User: The target is a DUF2019 domain-containing protein from Archangiaceae: MKKARLKELSIEQLIEMTRTASAERWRTINAGKSKDGNRMFDLLVAIRRELRARGLDAQRQLLGLIDDPEPGTRCWAAVSVLEFAPGEGERVLAELAKLPDSLVGFSAEMTLEQWKAGTFKPL
The starting binder is a nanobody: EVQLVESGGGLVQAGGSLRLSCVASGITISNRPKAWYRQPPGNERDWVATIRRTRKVYADSVKGRFTVSRDNAKNTLYLQMNSLEPEDTATYYCWDYISKIWGQGTLVTVSS

A model of the two together, with the target as the first chain:
């Protein structure tokens, strides 16, 4: 899927794409296959920026992903909502940080610490 | 002037072992999250292992074979690589999550 066509998609389609790409990104990183993971990351950033451009009501739809079964999706959603729903983002990151032997848990822990210190800059 | 310098790469036969070192200067490595990445020829850098304090996480392809560790007194990060396979052939890089600095890399070649 190409970035130039994101403006044509509904919010619901963008959220579903976020769900699938976030789960796939963490799977490929854990497998040590960065090419596919990097492609998923670029798509996820582009979707986040498109939702941001549509306004706060569109961005709030990401809150529907903070309880998703996939930890990678919960993590991406939690980070994405920090700037407008910090209580929910922080809660989910703190829960994820407890996952043992998990890169997602490690990433959530680092992100939460940087966010609370004022040094994290979401893309 | 934060620097990370990797060493310990070389040619090794399949089934062999190597220990990589990453010496940090301009920062201390204690309590700073660090990672090892590797770049196979013609490919992107793949994540290998991450360490912060006592928490260590590994890519699925290296679990049970590779161990990340550090020596705070020597300001050095290590990657112990056992049971090496030809697919482990890559340039290995040290990464500091805070300063976002890479080392220059050290080449590991695993022959069959």
């Amino acid at each position: 899927m190409k970035k130039a066509r994101l403006k044509e998609l509904s919010i619901e389609q963008l959220i579903e794409m976020t769900r699938t790409a976030s789960a796939e990104r963490w799977r490929t990183i854990n497998a040590g296959k960065s090419k596919d993971g990097n492609r998923m990351f670029d798509l996820l950033v582009a979707i986040r920026r498109e939702l941001r451009a549509r306004g706060l009501d569109a961005q709030r739809q990401l809150l529907g992903l903070i309880d998703d079964p996939e930890p990678g999706t919960r993590c991406w959603a939690a980070v994405s909502v920090l700037e407008f729903a910090p209580g929910e983002g922080e809660r989910v990151l703190a829960e994820l940080a407890k996952l043992p032997d998990s890169l997602v848990g490690f990433s959530a822990e680092m992100t939460l610490e940087q966010w609370k210190a004022g040094t994290f800059k979401p893309l | 002037e934060v620097q990370l310098v990797e060493s310990g790469g070389g040619l090794v036969q399949a089934g062999g072992s190597l220990r990589l070192s990453c010496v940090a200067s301009g920062i201390t490595i204690s309590n700073r999250p660090k990672a090892w990445y590797r770049q196979p020829p013609g490919n992107e850098r793949d994540w290998v292992a991450t360490i912060r304090r006592t928490r260590k996480v590994y890519a699925d392809s290296v679990k049970g074979r590779f161990t990340v560790s550090r020596d705070n007194a020597k300001n050095t990060l290590y990657l112990q690589m056992n049971s090496l396979e030809p697919e482990d052939t890559a340039t290995y890089y040290c990464w500091d999550y805070i300063s976002k600095i890479w080392g220059q890399g050290t080449l590991v070649t695993v022959s069959s």
Where do they meet?

Reply: Every structure and binding outcome here is computed rather than measured. With each chain numbered sequentially, the site spans two largely helical target stretches, around I29 to N38 and A97 to Q114. The binder's framework meets the first. In the second, binder P33, T50, R52, R55 and Y97 surround target F106, with the acidic E109 and E113 nearby.

User: The first round makes the substitutions V57N and I98G. In CDR2, V57 rests on target D101, S102 and L103; in CDR3, I98 grazes target Q114. Is the pair affinity-enhancing, affinity-reducing or affinity-neutral?

Reply: Strongly affinity-reducing, by prediction, and no reliable pose emerges. Polar asparagine may suit target L103 poorly, or glycine may loosen CDR3. The starting design remains the running best.

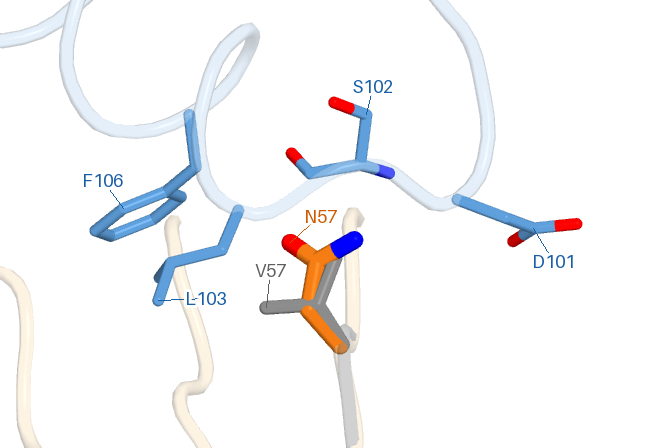
V57N overlaid on the earlier pose, with the old side chain gray, the new one orange, and target D101, S102, L103 and F106 blue. Each close-up shows one of several predicted models, with close polar atoms joined by dashes; only those that persist from model to model count as bonds in the text.

User: Are R52Y and Y97R harmful or helpful? R52 in CDR2 touches target F106 and forms salt bridges with E109 and E113. Y97 in CDR3 lies against target F106 and M110.

Reply: Harmful, the prediction says. The pose is uncertain, but arginine at 97 would bring charge to a hydrophobic patch, which may be costly.

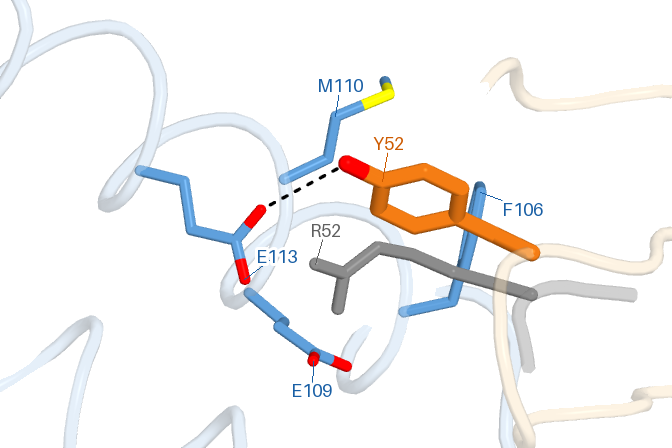
R52Y beside target F106, E109, M110 and E113.

User: K56 in CDR2 only brushes target D101. If a variant with K56R and Y97H were built, would it beat the running best?

Reply: Probably not; it is predicted to fall short. No dependable pose shows why, though histidine offers target F106 and M110 less hydrophobic surface than tyrosine.

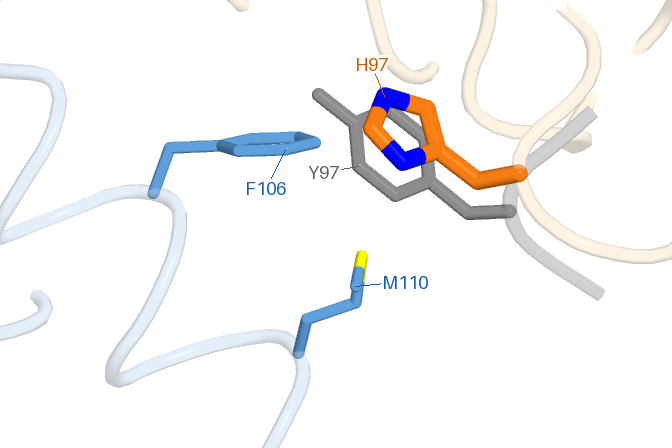
Y97H beside target F106 and M110.

User: T50 in CDR2 sits against target F106. How would T50I with V57R change engagement?

Reply: The pair weakens predicted engagement and leaves the binder's placement unclear. Both side chains grow, so crowding is plausible.

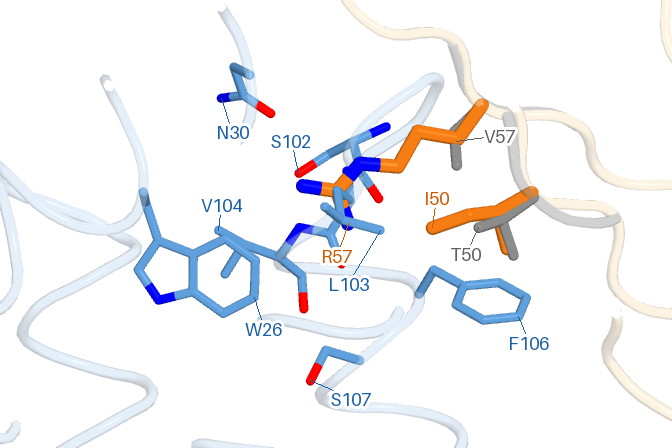
V57R and T50I overlaid on the earlier pose, near target S102, L103 and F106.

User: Should R52H with Y97H be avoided, given that both old residues touch target F106?

Reply: Not necessarily; it is computed to be about neutral and is not carried forward. H52 lacks the salt bridges but meets target F106 and M110, while H97 keeps only M110. Binder E44 gains a hydrogen bond to the target K35 backbone. A ring at 52 may offset the losses.

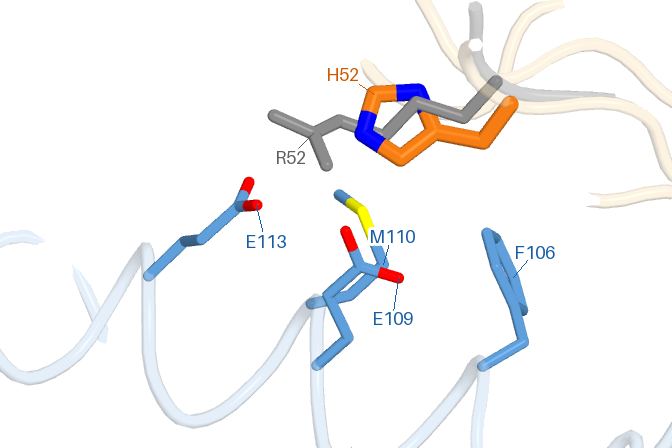
R52H among target F106, E109, M110 and E113.

User: R55 in CDR2 hydrogen-bonds to the target backbone at A97 and L99, touches F106 and pairs with E109. Which binds more tightly, a variant with R52L and R55L or the running best?

Reply: The running best is expected to. The variant finds no convincing pose, perhaps because leucines can replace neither the salt bridges nor the hydrogen bonds.

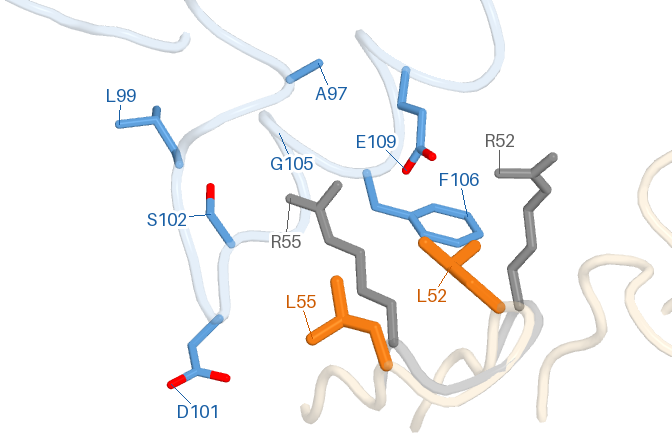
R55L and R52L overlaid on the earlier pose, near target A97, L99, F106 and E109.

User: Categorise R52Y with I98L, which replaces the arginine bridging target E109 and E113 and the isoleucine grazing target Q114.

Reply: Affinity-enhancing, by a large predicted margin, and both enter the running best. Y52 lies against target F106, E109 and E113 and hydrogen-bonds to E113, while L98 still only skims Q114. A ring with a hydroxyl seems suited to this boundary between hydrophobic and acidic surface. Neither substitution is isolated, but Y97R now looks the likelier cause of the earlier loss with R52Y.

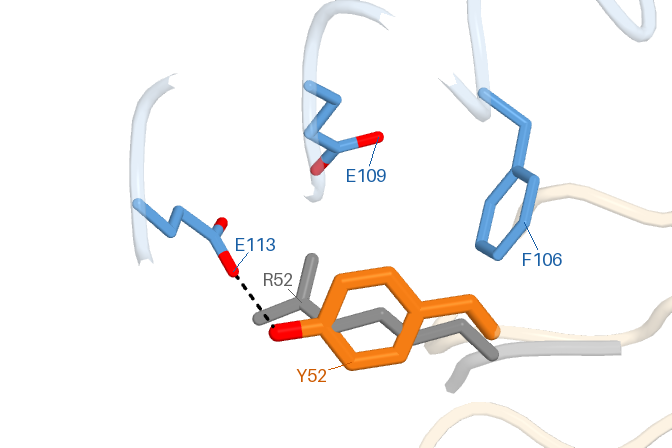
R52Y beside target F106, E109 and E113.

User: In this design, R53 in CDR2 forms salt bridges with target E109 and E113. Do R53L and L98F help or harm the complex?

Reply: They harm it greatly in the prediction, with no trustworthy pose. Losing a positive charge beside two glutamates is a likely cause, though phenylalanine may also fit poorly near target Q114.

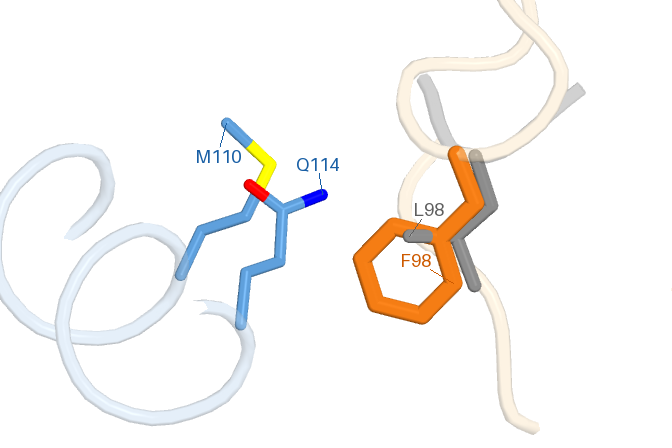
L98F near target M110 and Q114.

User: P33 in CDR1 contacts target F106 and M110, and A59 in CDR2 just reaches target N30. Would a variant with P33Y and A59Q outdo the running best?

Reply: Probably not; its computed binding falls far short. Y33 keeps proline's partners, Q59 meets target A31 and G32, and binder D46 gains packing against target S34. However, R55 loses target G105 and Y97 loses target F106, so the added bulk may displace useful contacts.

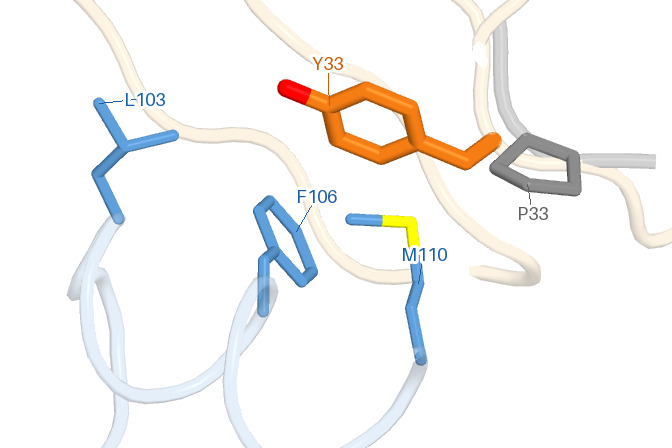
P33Y beside target L103, F106 and M110.

User: What would Y52F and Y97P do to engagement? The first tyrosine hydrogen-bonds to target E113, and the second covers target F106 and M110.

Reply: They sharply weaken modelled engagement, and the pose is unresolved. Phenylalanine lacks the bonding hydroxyl, while proline removes an aromatic face and constrains CDR3. Either could be responsible.

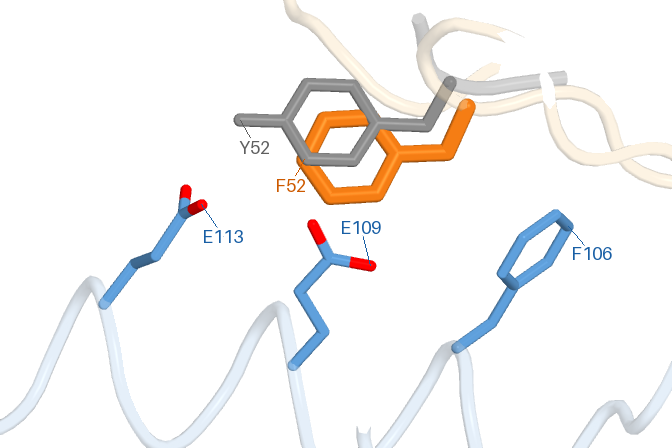
Y52F beside target F106, E109 and E113.

User: T50 and Y52 both lean on target F106. Should T50L with Y52D be avoided?

Reply: Yes, predicted binding drops steeply. The new contacts are uncertain, but aspartate probably repels target E109 and E113, and leucine may crowd F106.

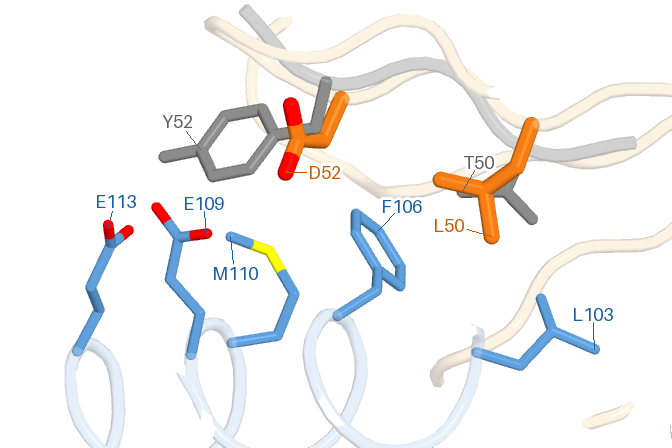
Y52D and T50L near target F106, E109 and E113.

User: Compare T50M plus V57R with the running best, where the old residues touch target F106 and D101 to L103, respectively. Which binds more tightly?

Reply: The running best, by a wide computed margin. The variant has no settled pose. Arginine might seem a match for target D101, but these positions may lack room for long side chains.

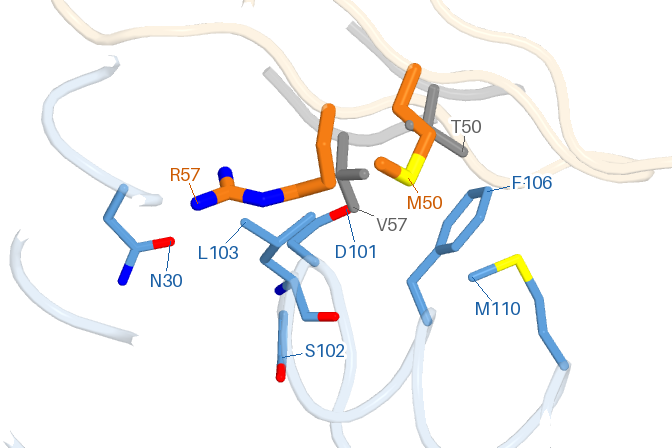
V57R and T50M near target D101, S102, L103 and F106.

User: How would you categorise I29V with R53K? The binder's I29, in CDR1, has no steady target contact, while R53 pairs with target E109 and E113.

Reply: Affinity-enhancing, as predicted, so both join the running best. K53 keeps both salt bridges, consistent with positive charge suiting this spot, and V29 still makes no steady contact. The contacts don't explain the gain.

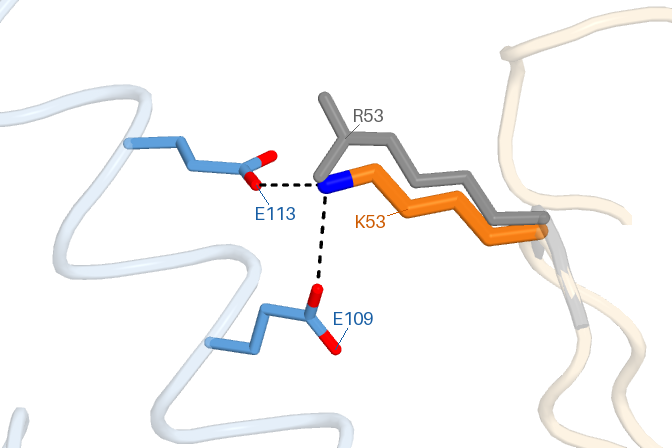
R53K beside target E109 and E113.

User: Are T50W and R55V helpful or harmful? Both old residues touch target F106, and R55 also engages target A97, L99, G105 and E109.

Reply: Very harmful to predicted binding, with no credible pose. Valine cannot make arginine's polar contacts, and tryptophan may be too large at 50.

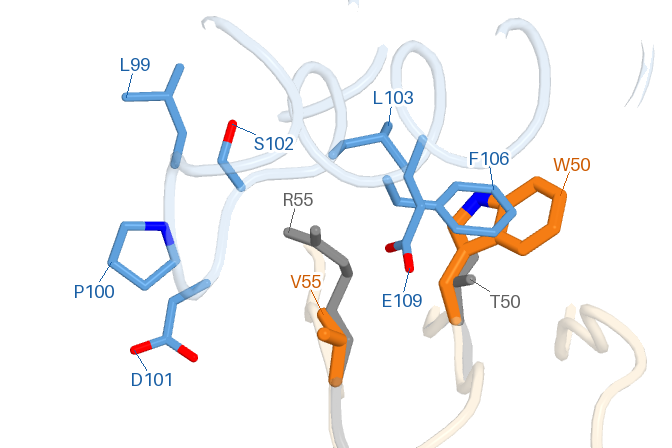
R55V and T50W overlaid on the earlier pose, near target L99, F106 and E109.

User: Suppose Y52N and Y97I replace both tyrosines touching target F106. Would that beat the running best?

Reply: Probably not; it is expected to bind far more weakly. Its placement is unreliable, but losing both rings plausibly leaves target F106 poorly covered.

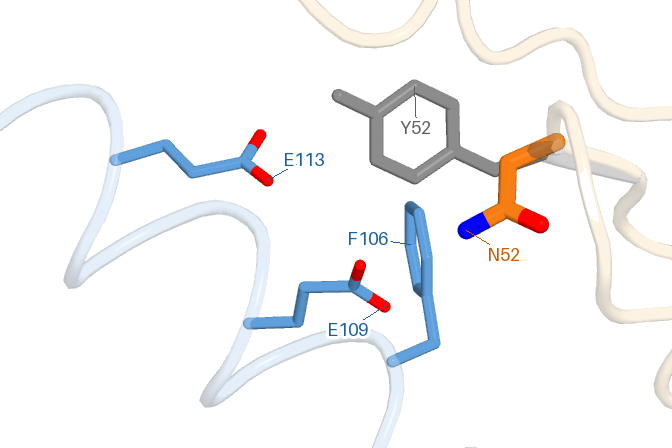
Y52N overlaid on the earlier pose, beside target F106, E109 and E113.

User: How does engagement change with T50M and R55S, replacing the threonine on target F106 and the arginine holding the target backbone?

Reply: It is predicted to weaken greatly, and no clear pose results. Serine is uncharged and probably too short to reach arginine's partners, while methionine may again cause crowding.

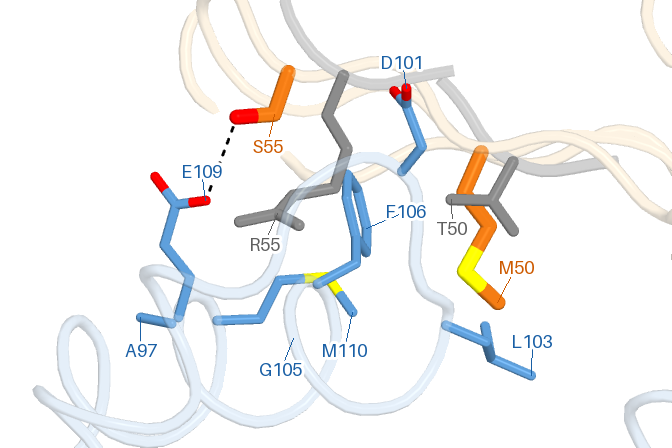
R55S and T50M near target A97, G105, F106 and E109.

User: V57 rests on target D101 to L103, and Y97 on target F106 and M110. Is V57Y with Y97W a pair to avoid?

Reply: Yes, computed binding falls heavily. Y57 trades target L103 for F106, and W97 keeps tyrosine's partners. Binder Y52 gains target M110 but stops packing against E113, K53 loses its salt bridge to E113, and W47 loses target I29. The larger rings may shift the binder across the site.

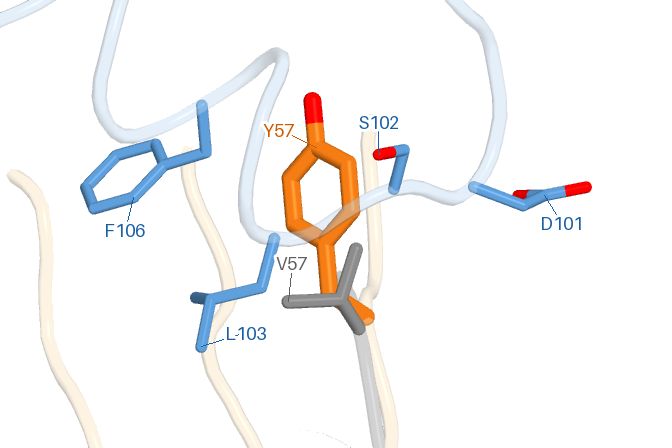
V57Y beside target D101, S102, L103 and F106.

User: R55 bonds to the target backbone and E109, while A59 hardly meets target N30. Which holds more tightly, R55M with A59Q or the running best?

Reply: The running best, by far, in the prediction. The variant's pose is doubtful. Methionine retains much of arginine's length without its charge or hydrogen-bond donors, which may matter, although A59Q also appears in another large loss.

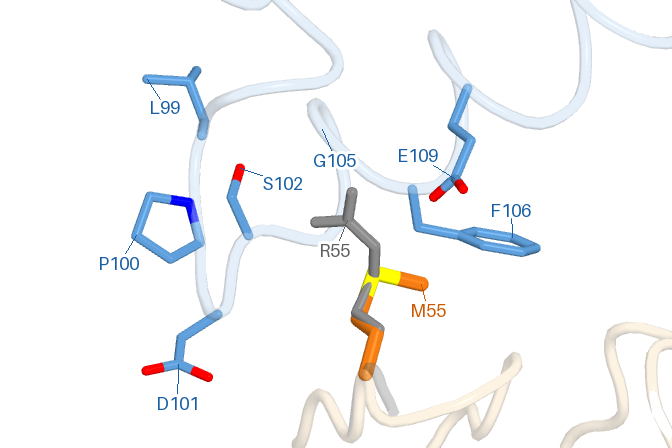
R55M overlaid on the earlier pose, near target L99, G105, F106 and E109.

User: Categorise Y97A with L98I. Y97 covers target F106 and M110, and L98 brushes target Q114.

Reply: Strongly affinity-reducing, by prediction, with no firm pose. Alanine probably leaves the hydrophobic patch uncovered, though the return to isoleucine at 98 may contribute.

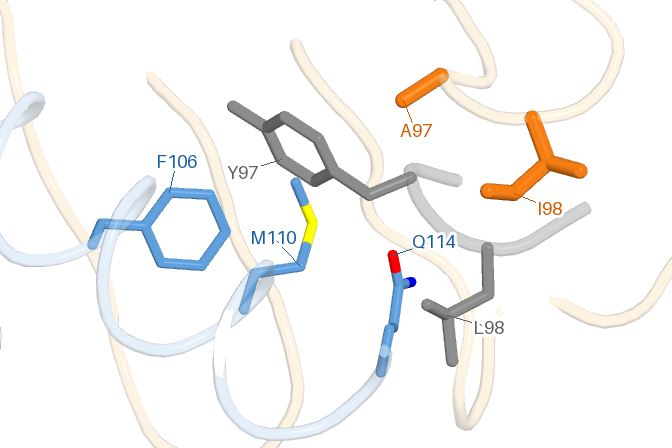
Y97A and L98I near target F106, M110 and Q114.

User: Which design is best overall?

Reply: The one carrying I29V, R52Y, R53K and I98L. Its predicted binding is far better than the starting design's, and its modelled interface is moderately confident. Its sequence is: EVQLVESGGGLVQAGGSLRLSCVASGITVSNRPKAWYRQPPGNERDWVATIYKTRKVYADSVKGRFTVSRDNAKNTLYLQMNSLEPEDTATYYCWDYLSKIWGQGTLVTVSS

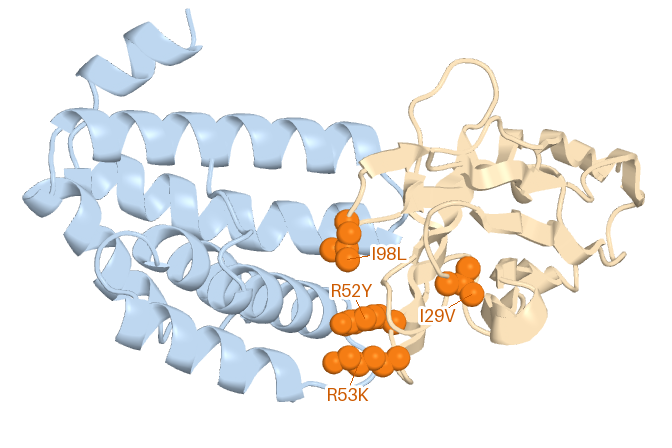
The final complex, with the target pale blue, the binder pale orange and the side chains that differ from the start as orange spheres.

User: What does this target want from a binder?

Reply: The predictions favor close packing around target F106 and M110, with compact P33 and T50 and aromatic Y97 on the binder, and a small hydrophobic V57 against target L103. Toward target E109 and E113, they favor a hydrogen-bonding ring, Y52, and positive charge from K53 and R55, the latter also bonding to the target backbone. Framework residues E44 to W47 and D60 hold the target's I29 to N38 stretch, though their preferences are untested.

Because the substitutions come in pairs, the lessons for single positions are inferences. The predictions disfavor extra bulk at binder positions 33, 50 and 57, loss of positive charge at 53 or 55, an acid at 52, and non-aromatic residues at 97.